Side-chain replacements in a minibinder against a Bacillota four helix bundle protein

The target was a four helix bundle protein from Bacillota, possibly a single domain of it.

Target sequence: MTDQLARAGTSVGANIHEAQYAQSKKDFIAKLEIALKESNETSCWLKLMYETKRIDLASYKYAEKLCGNIRRLLIASCKTAKENPQ

Starting binder sequence: MRRRRRRRLYRRLRRFLRRAARRLRRRGGSYRDEARAIMLDRLIDVVDDAEAFDDAGDPRGARAFLVFLLALVDAVLPSREAREIVRELLAEP

Here is the predicted structure of the unmutated complex.
Amino acid sequence: MTDQLARAGTSVGANIHEAQYAQSKKDFIAKLEIALKESNETSCWLKLMYETKRIDLASYKYAEKLCGNIRRLLIASCKTAKENPQ
Amino acid sequence: MRRRRRRRLYRRLRRFLRRAARRLRRRGGSYRDEARAIMLDRLIDVVDDAEAFDDAGDPRGARAFLVFLLALVDAVLPSREAREIVRELLAEP
């Protein structure tokens, strides 16, 4: 179960890492928006895994809480980047 | 004991993340540094959640959040110090 959460974190982390090497503000924001989209898709997959008994309730609740943290992190970071004129 | 040591490790990790975010803001003005500082601030919420799982006697939850934190800190601002702290927490169930 923790392996599945680690993989979700690694995927979002890879997009955040790629954003650090973005060539422009537009590219930076695009990479973070991709990470946000992937976090939403991960949430959908986690629900399916729970409903099909691939993971237990506790693991599903951990994963959903992490996805919420990821969403808030990415939304706030995107907003800050968009609002900065520099 | 082990609980007291773990609480100290969580405090060190939060302190590191706050210090790193302040440092990025002092460099100041770029969209990249501001976004990174926000990311580090939000990772403190993950640290708080991990400690809450420990306090509730839920090492699976704590481990899940610490593994996630390790990956994400490395993606935002690689740090030997943060990595060491998280690994020590993961080694003590």

All structures and binding outcomes described here were predicted by computation, and none came from an experiment.

The first variant changed binder glycine 29 to histidine and phenylalanine 53 to tyrosine. Gly29, in a loop, made a backbone hydrogen bond to target Asn84, and Phe53, on helix 2, lay against target Tyr62. Given these replacements, the variant was expected to surpass the starting design in binding, and it became the incumbent, the design on which further changes were made. Both contacts persisted, and binder Arg42 gained contact with target Arg72. Neither replacement could be credited alone.

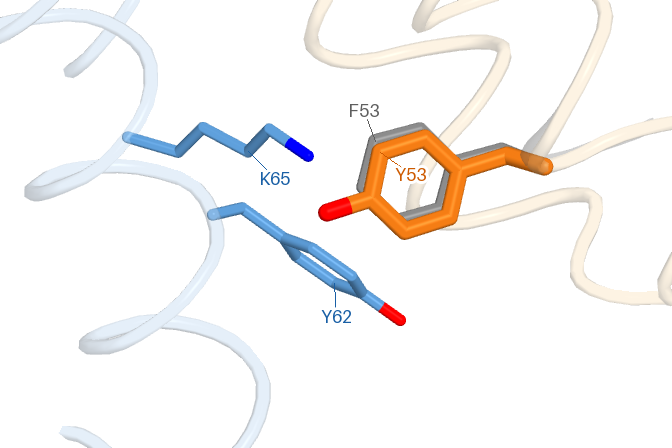
Phenylalanine 53 to tyrosine beside target Tyr62 and Lys65, with the old side chain gray, the new one orange and target residues blue. Only one of the repeated predictions is pictured each time, with dashes for its possible hydrogen bonds; only those that persist from model to model count as bonds in the text.

The next variant returned histidine 29 to glycine and changed aspartate 49 to asparagine. His29 bonded to target Asn84, while Asp49, on helix 2, formed a salt bridge with target Lys65 and a hydrogen bond with target Asn69. Essentially no change in binding was predicted, and the incumbent stayed. Both hydrogen bonds survived but the salt bridge did not, suggesting that this charge pair was dispensable.

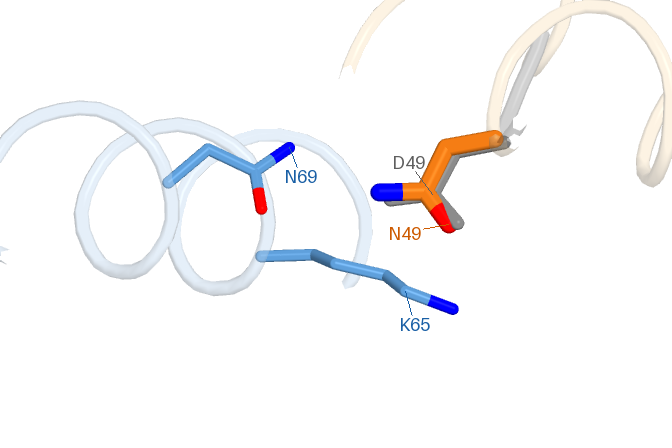
Aspartate 49 to asparagine, with target Lys65 and Asn69.

Tyrosine 31 to aspartate was paired with arginine 60 to phenylalanine. Tyr31, on helix 2, touched target Lys25, Phe28, Ala81, Asn84 and Gln86 and hydrogen-bonded to the Lys25 backbone. Arg60, on helix 3, formed a salt bridge with target Asp56, bonded to target Ser59 and touched target Tyr62. The variant's predicted affinity decreased sharply. No reliable bound arrangement emerged, plausibly because the binder had lost an aromatic anchor at one end of the interface and polar links at the other.

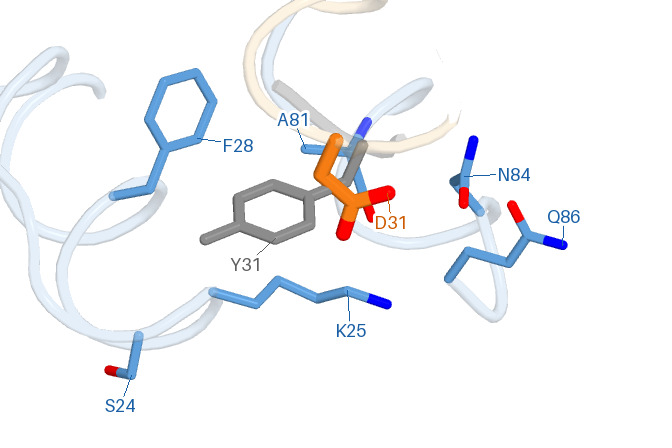
Tyrosine 31 to aspartate, overlaid on the incumbent's pose, with target Lys25, Phe28, Ala81 and Asn84.

On helix 2, alanine 35 to asparagine accompanied isoleucine 38 to histidine. Ala35 sat against target Phe28 and Ser77, with a backbone hydrogen bond to the serine, and Ile38 met target Ala76 and Thr80. As a result of these replacements, modelled affinity fell steeply. The binder could not be placed with confidence. Either new polar side chain may have fitted poorly against the target helices.

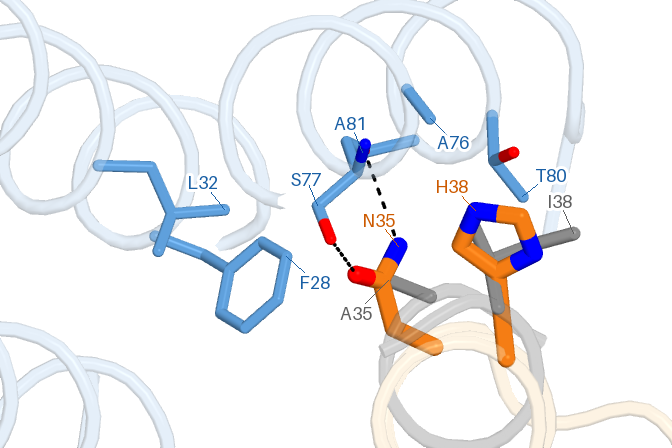
Alanine 35 to asparagine and isoleucine 38 to histidine, with target Phe28, Ala76, Ser77 and Thr80.

Glutamate 34 to histidine came with phenylalanine 65 to leucine. Glu34, on helix 2, hydrogen-bonded to target Asn84, and Phe65, on helix 3, spanned target Tyr62, Lys65 and Leu66. With these replacements, the variant was expected to fall short of the incumbent in binding. His34 only grazed the target, Leu65 reached target Leu66 alone, and binder Arg60 lost its salt bridge. Reduced nonpolar coverage and lost polar links could both have contributed.

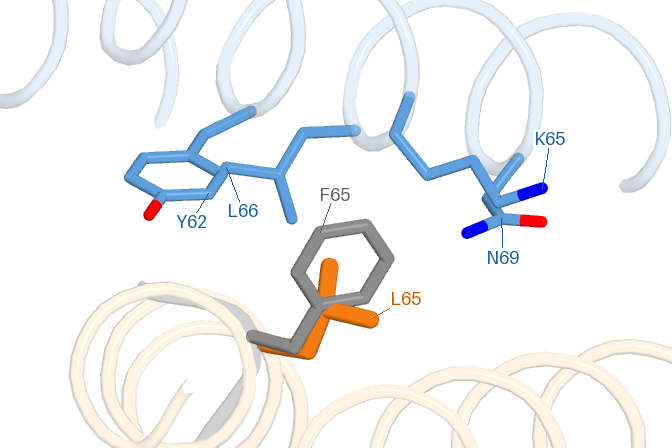
Phenylalanine 65 to leucine, with target Tyr62, Lys65, Leu66 and Asn69.

Glycine 28 to lysine was combined with alanine 35 to leucine. The binder's loop residue Gly28 had no lasting target contact, whereas Ala35 adjoined target Phe28 and Ser77. The predicted change in binding was a large decrease. The complex had no dependable structure from which to read contacts, but a second setback involving position 35 suggested little room there for a larger side chain.

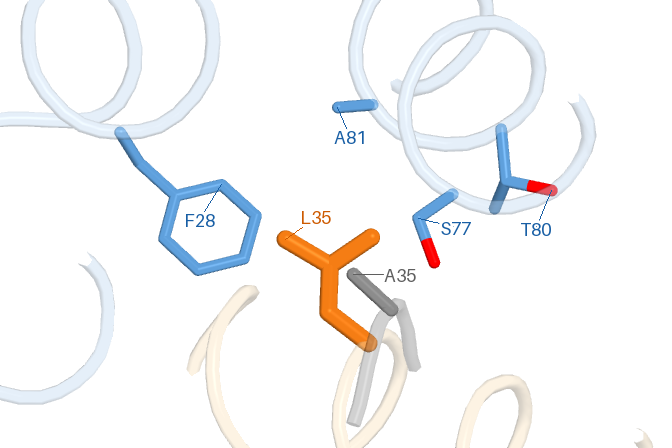
Alanine 35 to leucine, with target Phe28, Ser77, Thr80 and Ala81.

Another variant changed alanine 35 to isoleucine and leucine 72 to phenylalanine. Ala35 faced target Phe28 and Ser77, and Leu72, on helix 3, brushed target Gly9, Gly13, Ile16 and Ile70. The variant's computed affinity dropped greatly. Ile35 additionally reached target Thr80 and Ala81, and Phe72 settled against target Gly13, Ile16 and Ile70. However, binder His29, Tyr31 and Arg32 lost interactions with target Asn84, Ala81 and Gln20, respectively. Bulk at position 35 may have displaced these neighbours, a reading consistent with the asparagine and leucine variants, although each carried a second replacement.

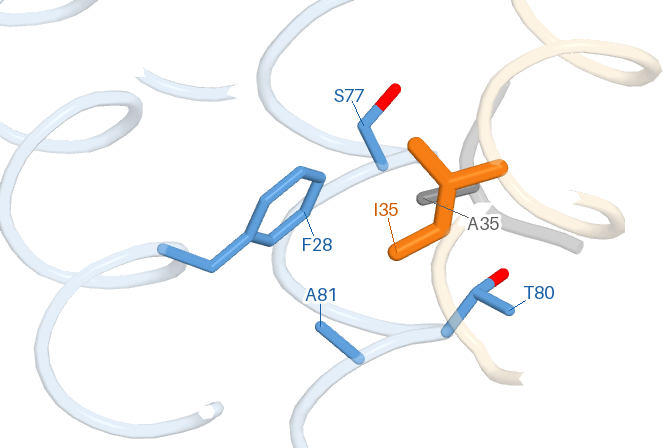
Alanine 35 to isoleucine, with target Phe28, Ser77, Thr80 and Ala81.

Isoleucine 38 to threonine was tried with alanine 71 to aspartate. Ile38 rested on target Ala76 and Thr80, and Ala71, on helix 3, lightly touched target Gly9 and Thr10. Given this pair, the variant was expected to bind better than the incumbent, and both replacements were carried forward. Thr38 contacted target Ala76 and Ser77 and hydrogen-bonded to target Thr80, while Asp71 remained peripheral and binder Ala35 lost its contacts with target Ser77. A small hydroxyl-bearing residue plausibly suited this partly polar patch, though its effect was not isolated.

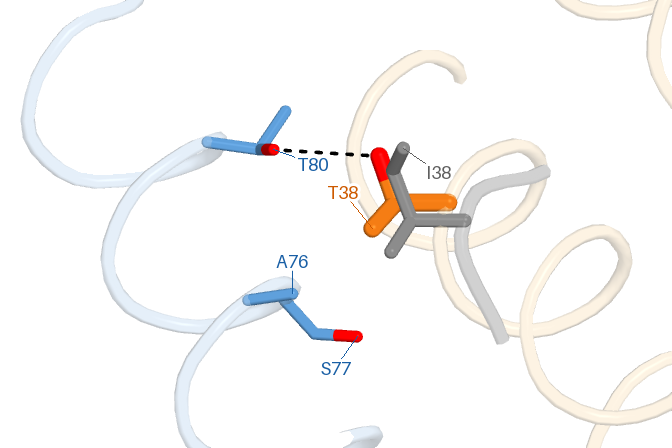
Isoleucine 38 to threonine, with target Ala76, Ser77 and Thr80.

The new incumbent then received methionine 39 to phenylalanine and aspartate 49 to asparagine. Met39, on helix 2, nestled among target Ile16, Leu32, Leu73 and Ser77, and Asp49 engaged target Lys65 and Asn69. Predicted binding showed a large decrease. Phe39 retained only target Ile16 and Leu73, the salt bridge to target Lys65 disappeared, and binder Arg32 lost hydrogen bonds to target Ala19 and Gln20. The rigid ring probably could not follow a recess that accommodated flexible methionine.

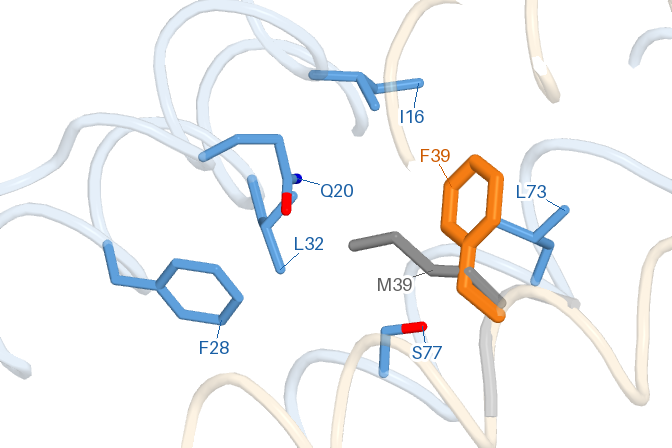
Methionine 39 to phenylalanine, with target Ile16, Gln20, Leu32, Leu73 and Ser77.

Methionine 39 to phenylalanine was next paired with leucine 66 to valine. Met39 occupied the recess beside target Leu32, while binder Leu66, on helix 3, made no stable target contact. This variant's predicted affinity decreased. Phe39 again missed target Leu32 and Ser77, Val66 stayed off the interface, and binder Arg42 approached the like-charged target Arg72. The recurring loss of packing pointed toward the phenylalanine.

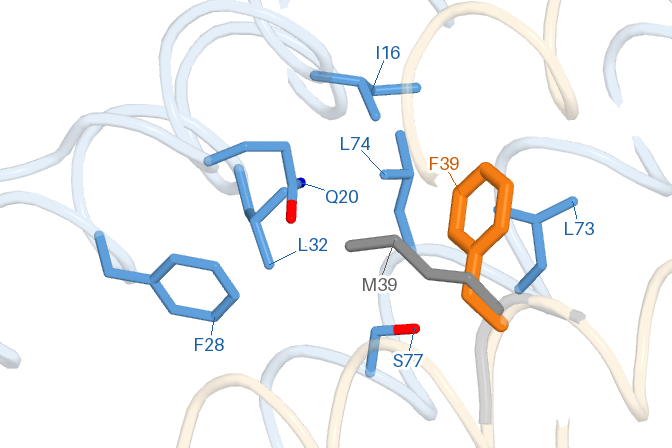
Methionine 39 to phenylalanine, with target Ile16, Leu32, Leu73 and Leu74.

Histidine 29 to glycine was also combined with methionine 39 to phenylalanine, altering the binder residues that bonded to target Asn84 and filled the recess. As a result, computed affinity declined. Gly29 preserved the backbone bond and binder Ala35 regained target Ser77, but Phe39 touched only target Ile16 and Leu73. Poorer filling of the recess remained the likelier cause.

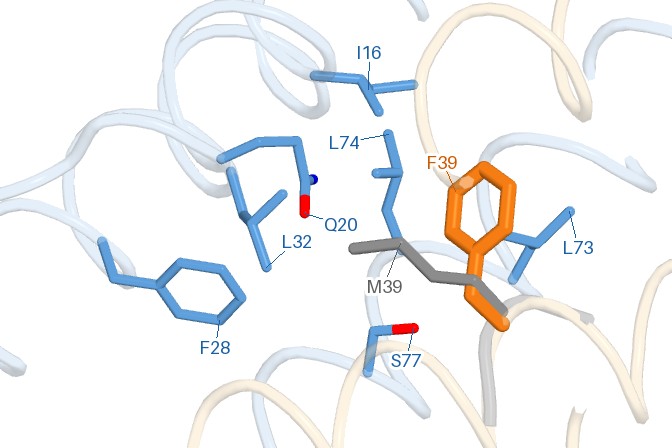
Methionine 39 to phenylalanine, with target Ile16, Phe28, Leu32 and Leu73.

Alanine 64 to valine then accompanied methionine 39 to phenylalanine. Ala64, on helix 3, skimmed target Leu5, Tyr62 and Leu66, while Met39 lay in the recess. Given these replacements, the variant was expected to trail the incumbent in binding. Val64 rested against target Tyr62, but this apparently could not compensate for Phe39 missing target Leu32 and Ser77.

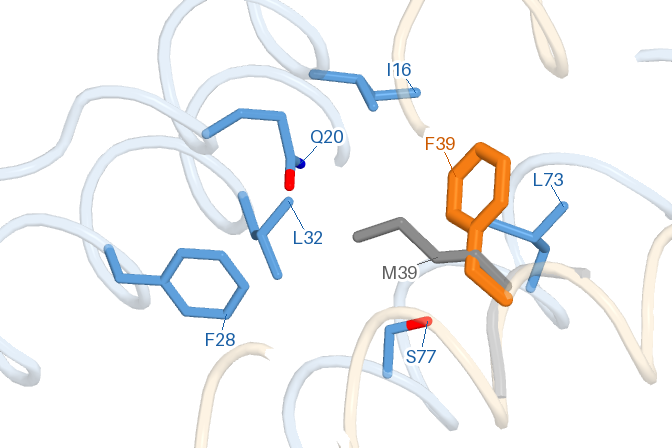
Methionine 39 to phenylalanine, with target Ile16, Leu32, Leu73 and Ser77.

Arginine 12 to glutamate, on helix 1, was paired with valine 73 to isoleucine, on helix 3. Neither binder residue consistently touched the target. The predicted change in binding was negligible, and the incumbent was retained. Binder Phe68 lost contact with target Gly9, but both new side chains stayed off the interface, which probably explained the tolerance.

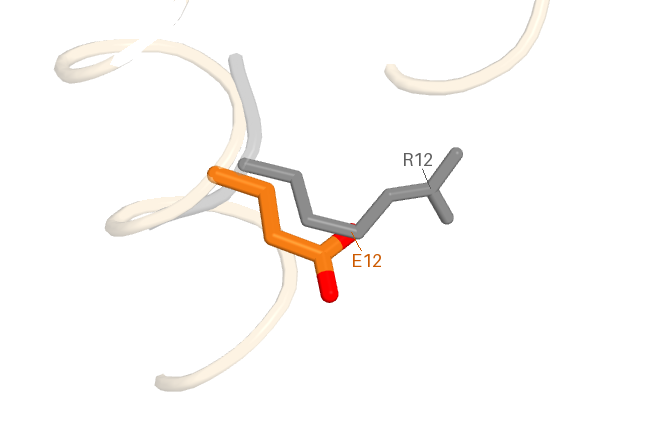
Arginine 12 to glutamate, with no target residue near enough to be drawn.

A further variant joined methionine 39 to phenylalanine with glutamate 92 to glycine. Unlike Met39 in its recess, Glu92, near the binder's C terminus, had no persistent target partner. The variant's modelled affinity decreased. Gly92 stayed clear of the target, and Phe39 showed the same reduced packing. Setbacks with five different companions strongly implicated phenylalanine, and the larger one alongside Asn49 hinted that the salt bridge might matter once packing was compromised.

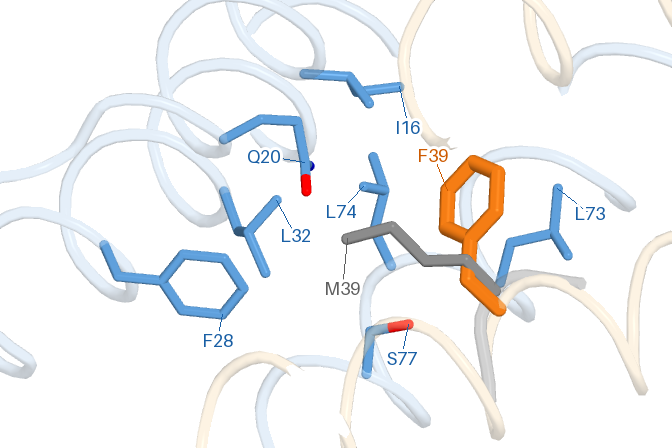
Methionine 39 to phenylalanine, with target Ile16, Leu32, Leu73, Leu74 and Ser77.

Arginine 32 to glutamine came with alanine 75 to tyrosine. Arg32, on helix 2, hydrogen-bonded to the target backbone at Ala19, Gln20 and Ala22 and touched target Phe28. Ala75, on helix 3, met target Gly13, Ile16 and His17. After these replacements, predicted affinity held, and the incumbent stayed. Gln32 made no lasting contact and Tyr75 missed target Ile16, while binder Glu34 gained a hydrogen bond to target Asn84. The contacts did not clearly explain why these losses were tolerated.

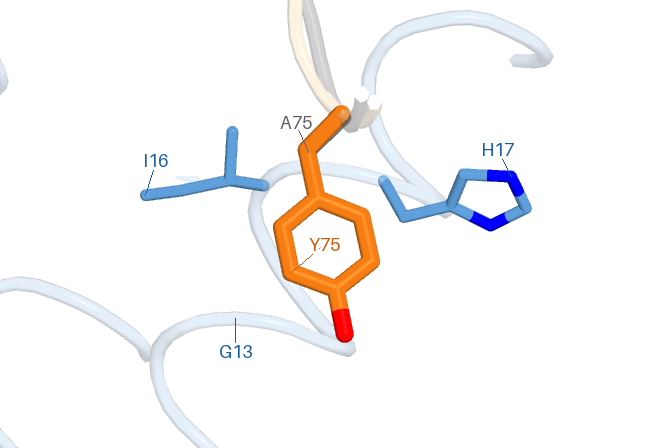
Alanine 75 to tyrosine, with target Gly13, Ile16 and His17.

Serine 30 to histidine was tried with alanine 75 to glutamate. Ser30, in a binder loop, grazed target Asn84 and Gln86, and Ala75 faced target Gly13, Ile16 and His17. Given this pair, the variant was expected roughly to equal the incumbent in binding, and it was not adopted. His30 remained peripheral, while Glu75 exchanged contact with target Ile16 for a hydrogen bond to target His17, possibly an even trade.

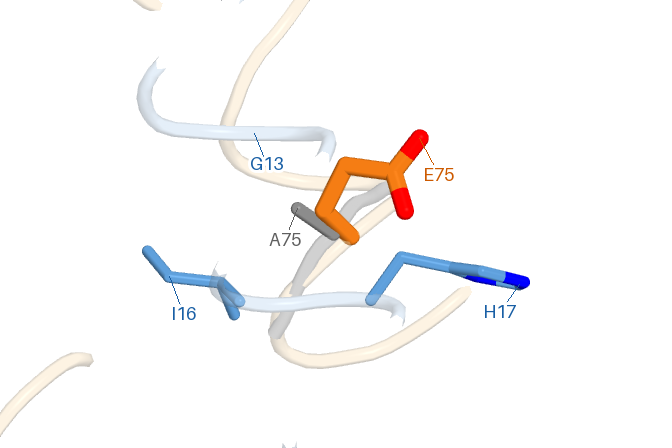
Alanine 75 to glutamate, with target Gly13, Ile16 and His17.

Tyrosine 53 to leucine accompanied alanine 64 to tyrosine. Tyr53 lay against target Tyr62, which Ala64 only brushed. No appreciable change in binding was predicted, leaving the incumbent in place. Leu53 scarcely reached target Tyr62, but Tyr64 covered target Tyr62, Ala63 and Leu66. One aromatic ring may have substituted for the other.

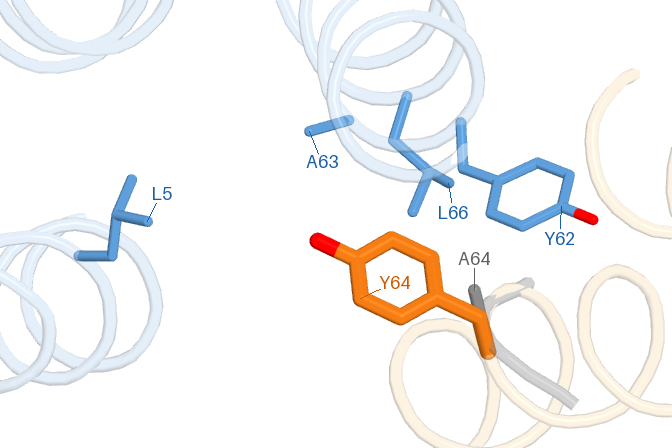
Alanine 64 to tyrosine, with target Leu5, Tyr62, Ala63 and Leu66.

Methionine 39 to aspartate was combined with alanine 75 to leucine. Met39 filled the recess, and Ala75 adjoined target Gly13, Ile16 and His17. The variant's computed affinity fell sharply. Asp39 touched target Leu73 and hydrogen-bonded to Ser77 but missed Ile16 and Leu32, while Leu75 kept target Gly13 and made a backbone hydrogen bond to target Gln20. Since position 75 had tolerated other changes, placing a charge in the largely nonpolar recess was the likelier cause.

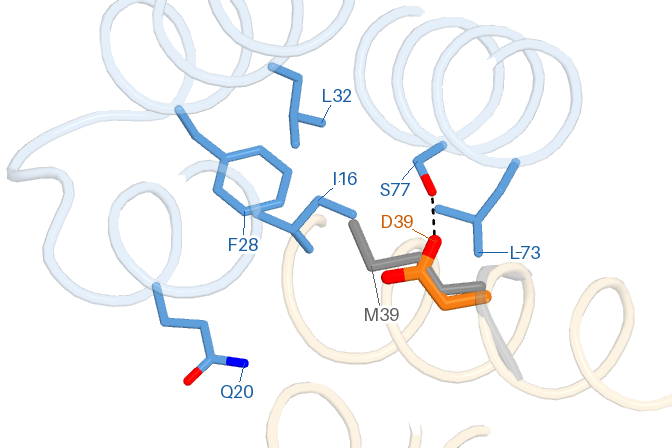
Methionine 39 to aspartate, with target Ile16, Leu32, Leu73 and Ser77.

The best design overall carried glycine 29 to histidine, isoleucine 38 to threonine, phenylalanine 53 to tyrosine and alanine 71 to aspartate. It was predicted to bind better than the starting design, with a confidently modelled interface.

Final binder sequence: MRRRRRRRLYRRLRRFLRRAARRLRRRGHSYRDEARATMLDRLIDVVDDAEAYDDAGDPRGARAFLVFLLDLVDAVLPSREAREIVRELLAEP

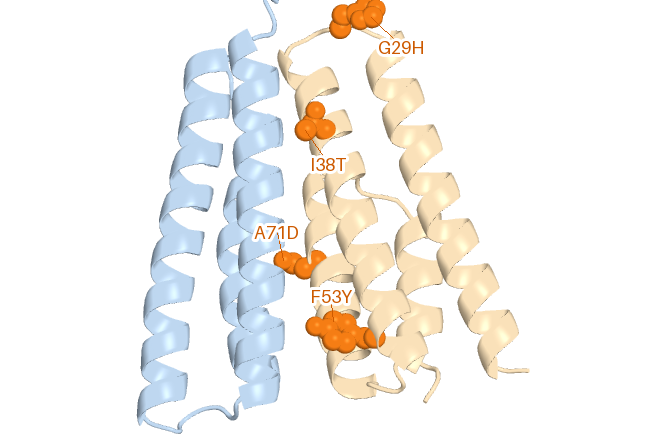
The final complex, with the target pale blue, the binder pale orange and side chains differing from the start as orange spheres.

The predictions favored an interface carried by binder helix 2, with aromatic Tyr31 and small Ala35 against target Phe28, hydroxyl-bearing Thr38 beside target Thr80, and flexible, nonpolar Met39 among target Ile16, Leu32 and Leu73. They also favored aromatic cover of target Tyr62, from Phe65 and a ring at position 53 or 64, alongside Arg60 paired with target Asp56. Binder position 75 accepted varied side chains. The predictions argued most consistently against enlarging position 35 or placing a ring or negative charge at 39, and more tentatively against removing the rings at 31 and 65.